# Side-chain replacements in a minibinder against a Microbacterium transcriptional regulator

The target was a winged helix-turn-helix transcriptional regulator from Microbacterium, possibly one domain of it. The site was a mostly helical surface of hydrophobic residues interspersed with arginines.

Target sequence: MIPDELGRSEADRVFRALGDATRRDILARTLVEGQSVTELARHYDMGFAAVQKHVAVLERAGLIVKCARGRERLVRADPEMIRRASRLVRTFDGKTPLDIPSAQA

Starting 81-residue binder: SRIRRLLRKAERALEGLEQVGEISDEALDEGEEAFDELEEAAEEGDEEFMELPRMQRILLFQFANIYRTPKREVKKKRAKQ

A model of the two together, with the target as the first chain:
């Protein structure tokens, strides 16, 4: 049984990944549809390599996956990971998601 | 309480993004309204809102930013169809 809630290190990686406005925008755009790094770079005043670095941070946090569209690799926000992370909005305590009972009453 | 209800609405709105292609315009608007009300509470210094952990308050607005782009993009795609 794998819990729906983020573990502590997952939550920390998500926090770090979301601390950058460009990475938040990449997530938001790729929630709607998958996009290549080239397509994403058109929205930002930065080079391809800089966008790849942001994508790598998001991928390490589990917030995106890569998939194929013909010959292209697309970046897509992972809907399940977004769902799991969204629980932090209601119940964040700085350490673990609150959906798992805390012993620290 | 009002803040707790708004937080639950915001969480549910973000969960709905799992099915962004199927989510209704009404549900998208309801989600944005919840984030707008939470942002208004922050601007007014609402006592219950300001008692939330600082990192939770930061996260809320990070996710609000994430939420607004999908709403705009979905509505644009629907308008083209």
């Amino acid at each position: 049984m794998i819990p729906d809630e983020l573990g502590r290190s997952e939550a920390d990686r998500v926090f770090r990944a979301l601390g950058d406005a460009t990475r938040r925008d990449i997530l938001a755009r790729t929630l709607v549809e998958g996009q290549s790094v080239t397509e994403l770079a058109r929205h930002y005043d930065m080079g391809f390599a800089a966008v790849q670095k942001h994508v790598a941070v998001l991928e390490r946090a589990g917030l995106i996956v890569k998939c194929a569209r013909g010959r292209e690799r697309l970046v897509r926000a992972d809907p399940e990971m977004i769902r799991r992370a969204s629980r932090l909005v209601r119940t964040f305590d700085g350490k673990t998601p609150l959906d798992i009972p805390s012993a620290q009453a | 309480s009002r803040i707790r209800r708004l937080l639950r609405k915001a969480e549910r709105a973000l969960e709905g993004l799992e099915q962004v292609g199927e989510i209704s315009d009404e549900a998208l608007d309801e989600g944005e309204e919840a984030f707008d009300e939470l942002e208004e509470a922050a601007e007014e210094g609402d006592e219950e809102f300001m008692e939330l952990p600082r990192m939770q308050r930061i996260l809320l607005f990070q996710f609000a930013n994430i939420y607004r782009t999908p709403k705009r993009e979905v509505k644009k795609k629907r308008a083209k169809q």

All structures, and all judgments of whether binding rose, fell or held, were computed rather than measured. Each round modified the reference, meaning the best design so far.

## 1. E11K and E73I

Binder E11 touched target R87 and formed a salt bridge with R90, while binder E73 lay against target V32. Once E11K and E73I were in the sequence, predicted affinity was lower. No reliable pose emerged. Lysine may have been repelled by the arginines, but the two effects were not separated.

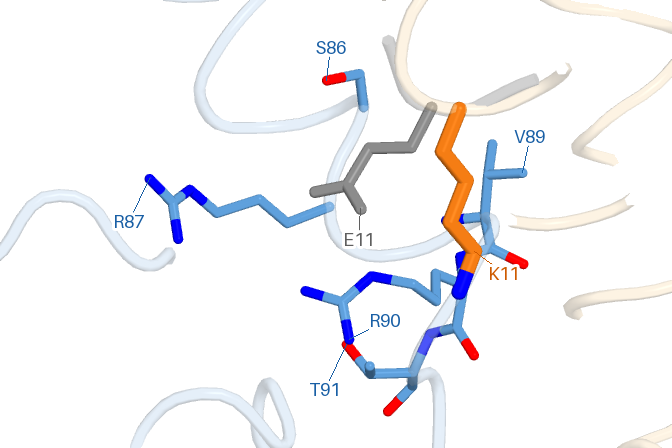
E11K overlaid on the earlier pose near target R87 and R90, with the old side chain gray, the new one orange and target residues blue. Each close-up shows one of several predicted models, with close polar atoms joined by dashes; the discussion ignores those that don't recur across predictions.

## 2. Q62D

Binder Q62 hydrogen-bonded to the backbone of target L18 and touched R24. Under Q62D, modelled affinity moved sharply downward. The complex was uncertain, but aspartate is shorter and cannot donate a hydrogen bond, which probably cost the backbone contact.

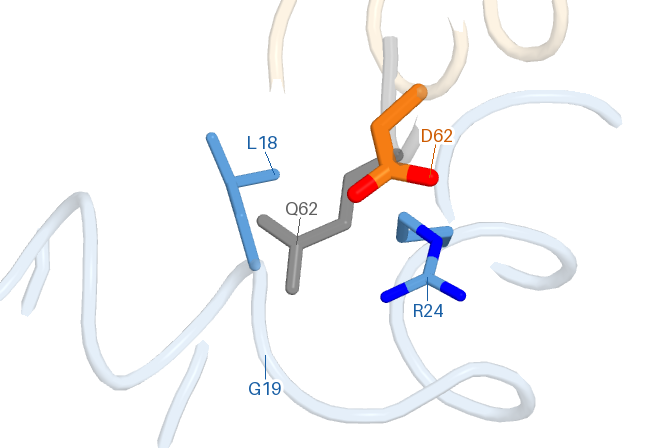
Q62D beside target L18, G19 and R24.

## 3. E11T

This round replaced only binder E11, the partner of target R90. When the binder carried E11T, its expected affinity fell. It could not be placed with confidence, though loss of the salt bridge was a plausible cause.

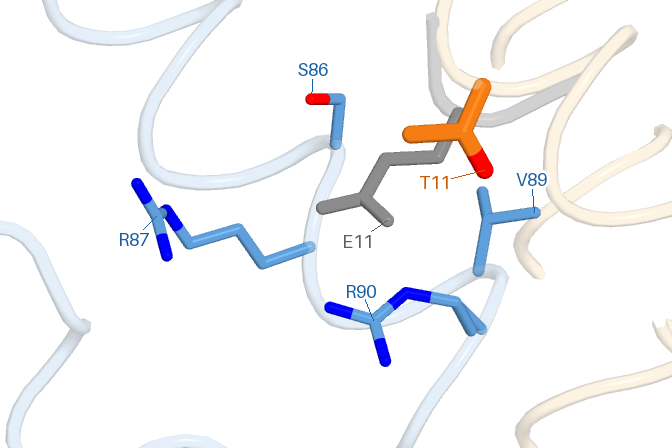
E11T overlaid on the earlier pose near target R87 and R90.

## 4. E11H and L14Q

Binder E11 was replaced together with L14, which rested on target S86. After E11H and L14Q, the complex was predicted to form far less readily. Its geometry was unresolved; the lost charge, the more polar residue at 14, or both may have been responsible.

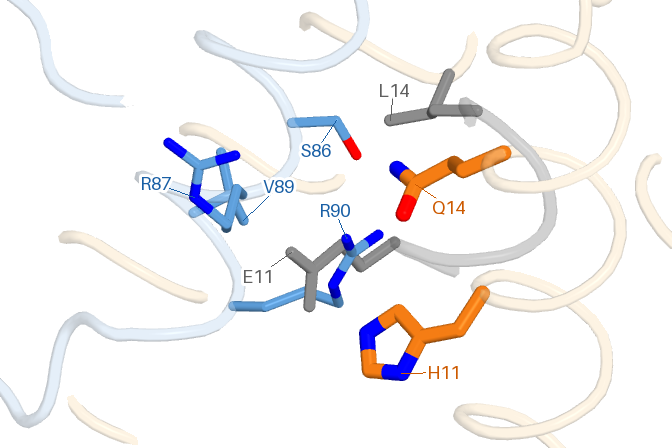
E11H and L14Q near target S86, R87, V89 and R90.

## 5. E15R and L59K

Binder E15 touched target R83, and binder L59 sat among target F15, L88 and F92. For E15R with L59K, the model expected binding to fall steeply. It gave no dependable pose, but burying a charged lysine in that hydrophobic cluster was probably costly.

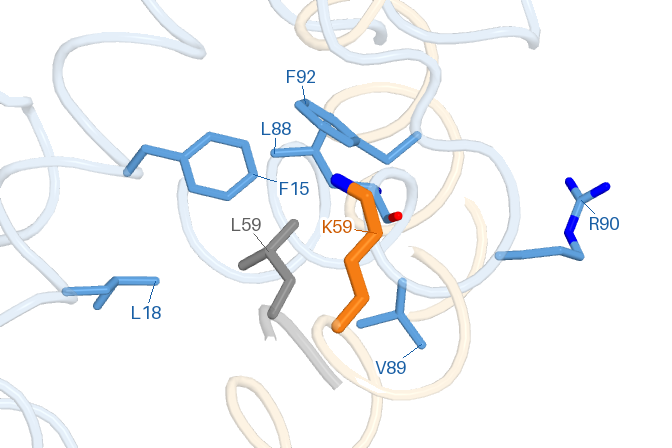
L59K overlaid on the earlier pose among target F15, L88 and F92.

## 6. I66M

Binder I66, in helix 4, lay against target R24 and A28. With I66M in place, computed affinity was lower. The new contacts were uncertain; flexible methionine perhaps fitted less well than branched isoleucine.

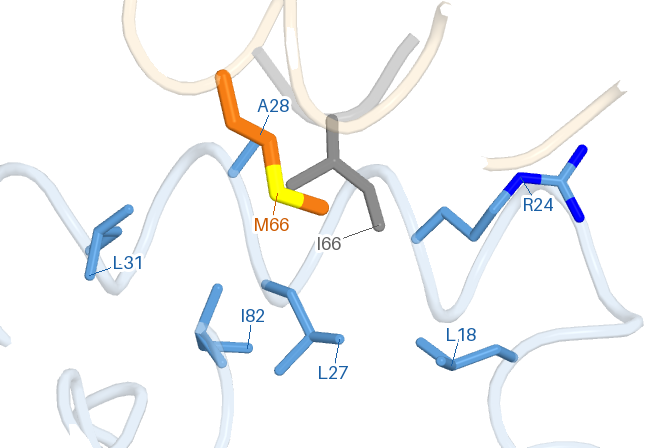
I66M near target L18, R24 and A28.

## 7. E18D and L59A

Binder E18 touched target P79 and E80 and formed a salt bridge with R83, while binder L59 occupied the hydrophobic cluster. Under E18D and L59A, predicted affinity moved downward. No clear pose resulted, and either shortened side chain could have fallen out of reach of its partners.

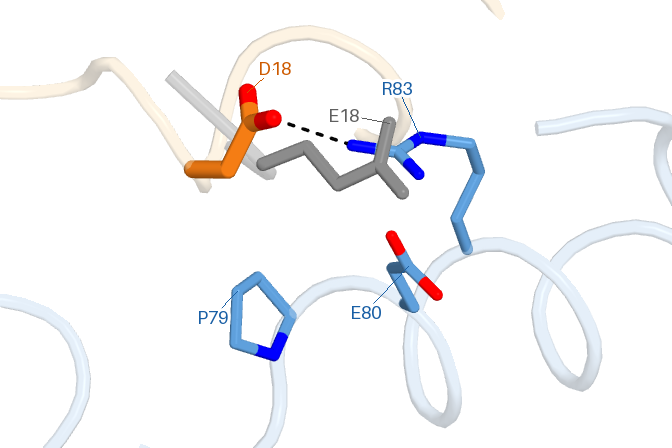
E18D beside target P79, E80 and R83.

## 8. E73L

Binder E73 placed a charged side chain against target V32. When the binder carried E73L, its predicted affinity rose greatly, and this variant became the reference. L73 contacted target R29 and V32, and binder I66 gained contact with target L18. Leucine probably suited the valine and the aliphatic part of the arginine better than glutamate had.

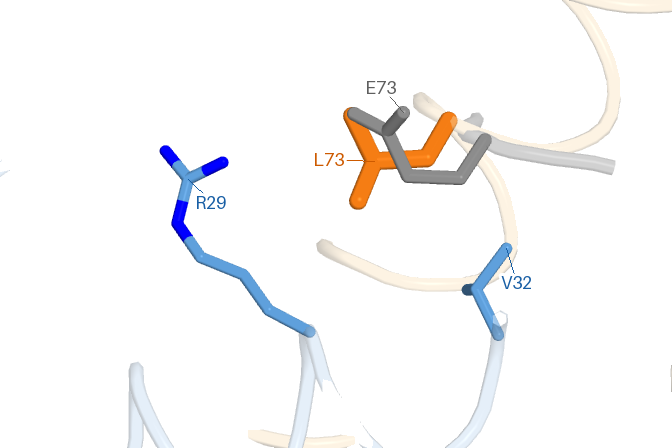
E73L beside target R29 and V32.

## 9. I58F and Q62K

Binder I58 touched target F15, and binder Q62 bonded to the backbone of target L18. After I58F and Q62K, the complex was expected to form much less readily. Without a trustworthy pose, crowding by phenylalanine could not be distinguished from loss of the hydrogen bond.

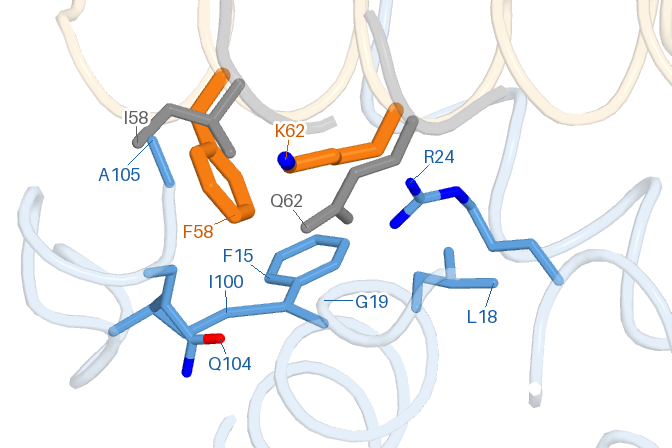
Q62K and I58F near target F15, L18, G19 and R24.

## 10. R8W and N65V

Binder R8 lay against target R90, and binder N65 hydrogen-bonded to target R24. For R8W with N65V, the model expected binding to fall. W8 still met R90, whereas V65 only grazed R24, suggesting that the lost hydrogen bond contributed.

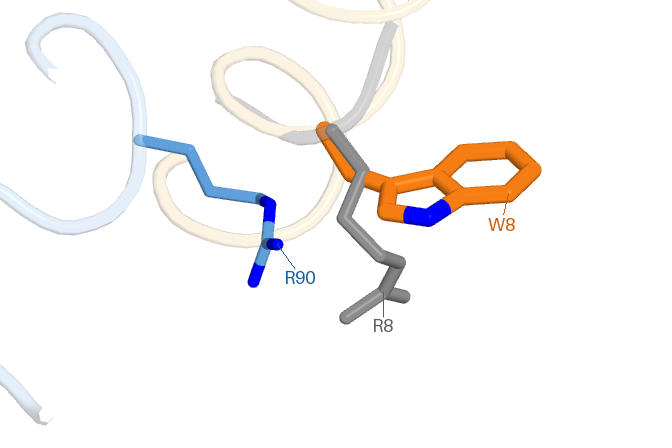
R8W beside target R90.

## 11. L60M and N65W

Binder L60 rested on target V89, and binder N65 was bonded to target R24. Once L60M and N65W were present, predicted affinity was far lower. The pose was indeterminate. Tryptophan may have been too bulky, although methionine could also have disturbed the packing.

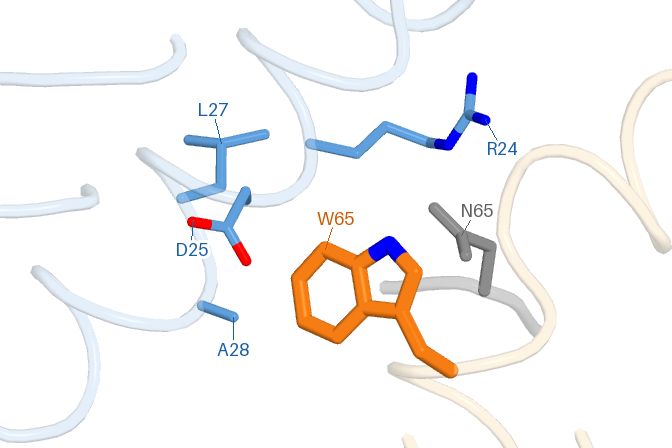
N65W near target R24, D25 and A28.

## 12. Q62R and I66V

Binder Q62 and I66 both contacted target L18 and R24, and I66 also reached target A28. Under Q62R and I66V, computed affinity dropped sharply. No reliable structure showed whether the added charge or the smaller hydrophobic side chain was responsible.

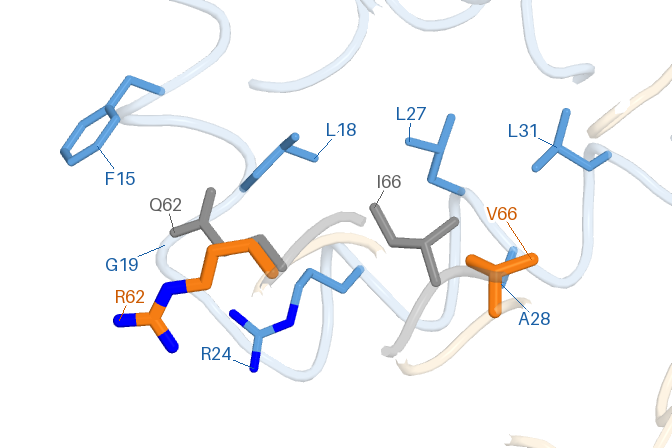
Q62R and I66V overlaid on the earlier pose near target L18, R24 and A28.

## 13. L7F

Binder L7, in helix 1, touched target R90. When the binder carried L7F, its modelled affinity fell greatly. F7 met target V89 instead, and binder R8, E11 and L17 lost contact with target R90, S86 and L31, respectively. The larger ring may have displaced the helix.

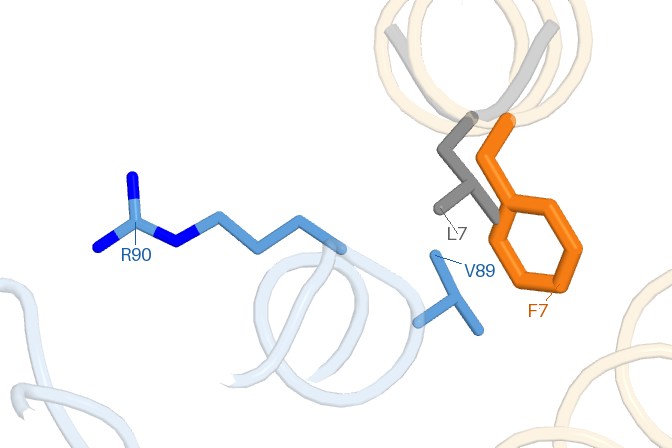
L7F beside target V89 and R90.

## 14. Q56D

Binder Q56 hydrogen-bonded to the backbone of target V89 and touched F92. After Q56D, the complex was predicted to form far less readily. Placement was uncertain, but as at position 62, a short acid probably could not replace glutamine as a donor.

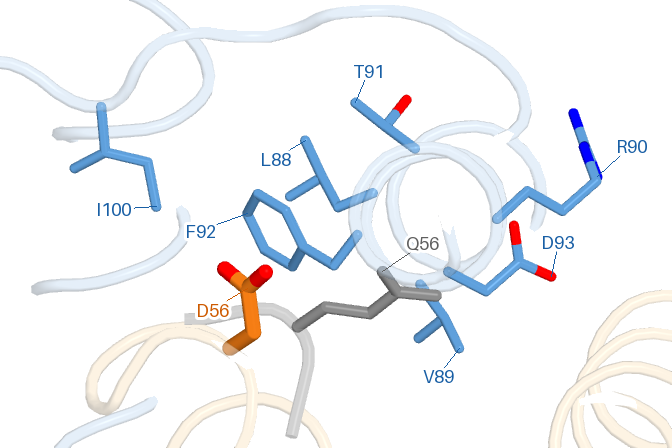
Q56D near target V89, F92 and D93.

## 15. Q62R

Binder Q62, still bonded to the backbone of target L18, was replaced alone. For Q62R, the model expected binding to rise, and the replacement joined E73L in the reference. R62 hydrogen-bonded to the backbone of target F15 and lay along F15, L18, G19 and R24. These contacts apparently outweighed the nearby positive charge of R24. The result implicated I66V in the decline of round 12, at least alongside R62.

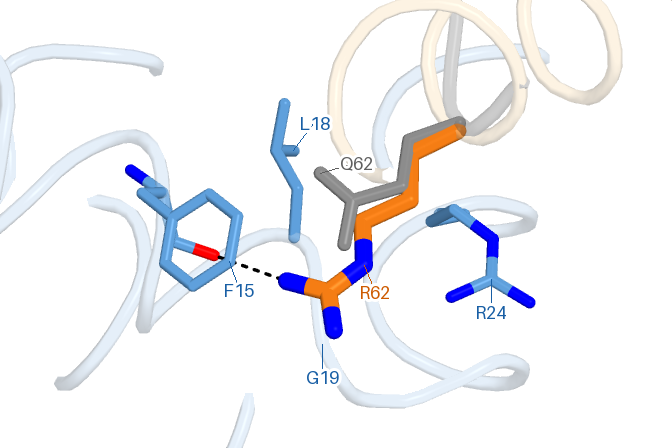
Q62R among target F15, L18, G19 and R24.

## 16. L7I and P70V

Binder L7 touched target R90, and binder P70 rested on target A28 and L31. With L7I and P70V in the sequence, predicted affinity was far higher, and both were carried forward. I7 reached target V89 as well as R90, while V70 kept proline's partners. Binder V20 and M55 gained contact with target L31 and D93, respectively, and binder Q56 lost target F92. Removing proline may have regularized helix 4, but neither replacement was tested alone.

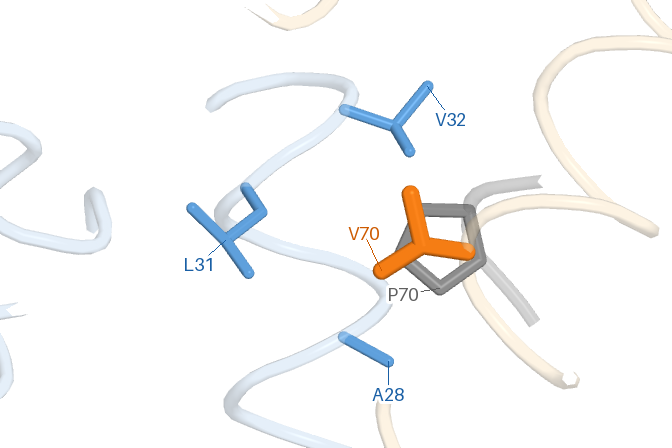
P70V beside target A28, L31 and V32.

## 17. E15R

Binder E15 now only brushed target R83 and S86. Under E15R, computed affinity hardly moved, and the reference was retained. R15 remained equally peripheral, which probably explained the tolerance, although binder K77 lost its salt bridge to target E33. This pointed to L59K as the likelier liability in round 5.

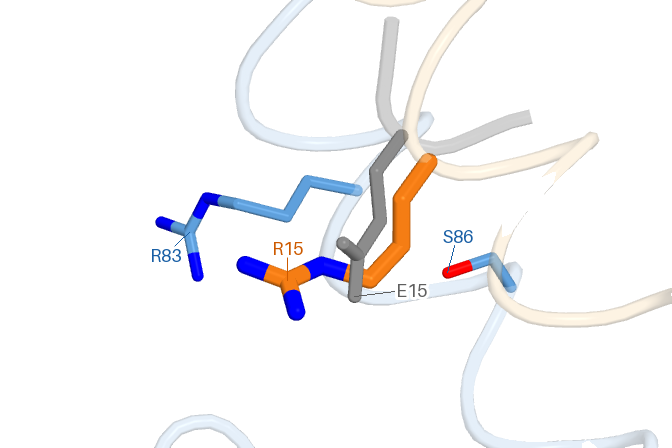
E15R near target R83 and S86.

## 18. E18F and I58R

Binder E18 touched target P79 and formed a salt bridge with R83, while binder I58 met target F15. When the binder carried E18F and I58R, its expected affinity held roughly steady, and neither was kept. F18 lay on P79 and E80, and R58 still met F15. Binder L14 and Q56 lost packing against target V89, as did binder M55 against target D93. Aromatic packing may have offset these losses and the missing salt bridge.

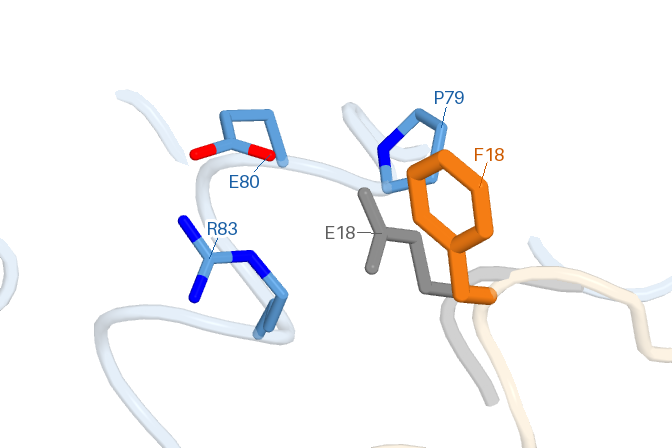
E18F beside target P79, E80 and R83.

## What the predictions favored

The best design carried L7I, Q62R, P70V and E73L. It had a confidently modelled interface and was predicted to bind far better than the starting binder.

Final sequence: SRIRRLIRKAERALEGLEQVGEISDEALDEGEEAFDELEEAAEEGDEEFMELPRMQRILLFRFANIYRTVKRLVKKKRAKQ

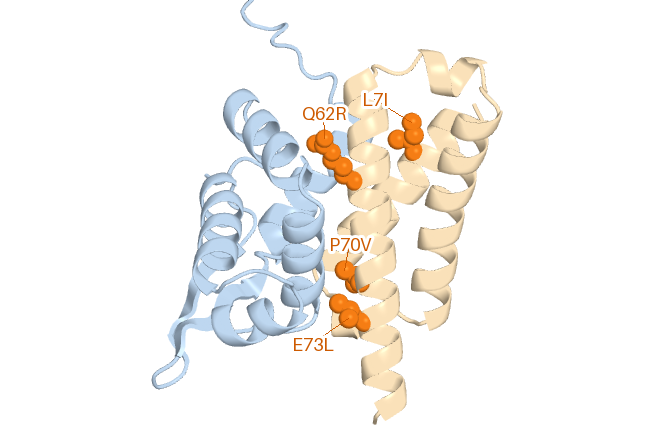
The final complex, with the target pale blue, the binder pale orange and side chains differing from the start as orange spheres.

Binder helix 4 carried most of the interface. The predictions favored hydrophobic residues along it: L59 against target F15, L88 and F92, isoleucine at 66 against target L18 and A28, and leucine at 73 against target R29 and V32. Binder M55 and F63 also contributed contacts but were never varied. Valine at 70 was favored jointly with isoleucine at 7.

Around this core, the predictions favored long hydrogen-bond donors reaching the target backbone, namely binder Q56 and R62. They also favored glutamate at 11 facing target R90 and, less certainly, asparagine at 65 facing target R24. Binder positions 15, 18 and 58 tolerated some change.

The predictions disfavored aspartate at 56 or 62, threonine at 11, phenylalanine at 7 and methionine at 66. Paired replacements also argued against valine at 66 and lysine at 59.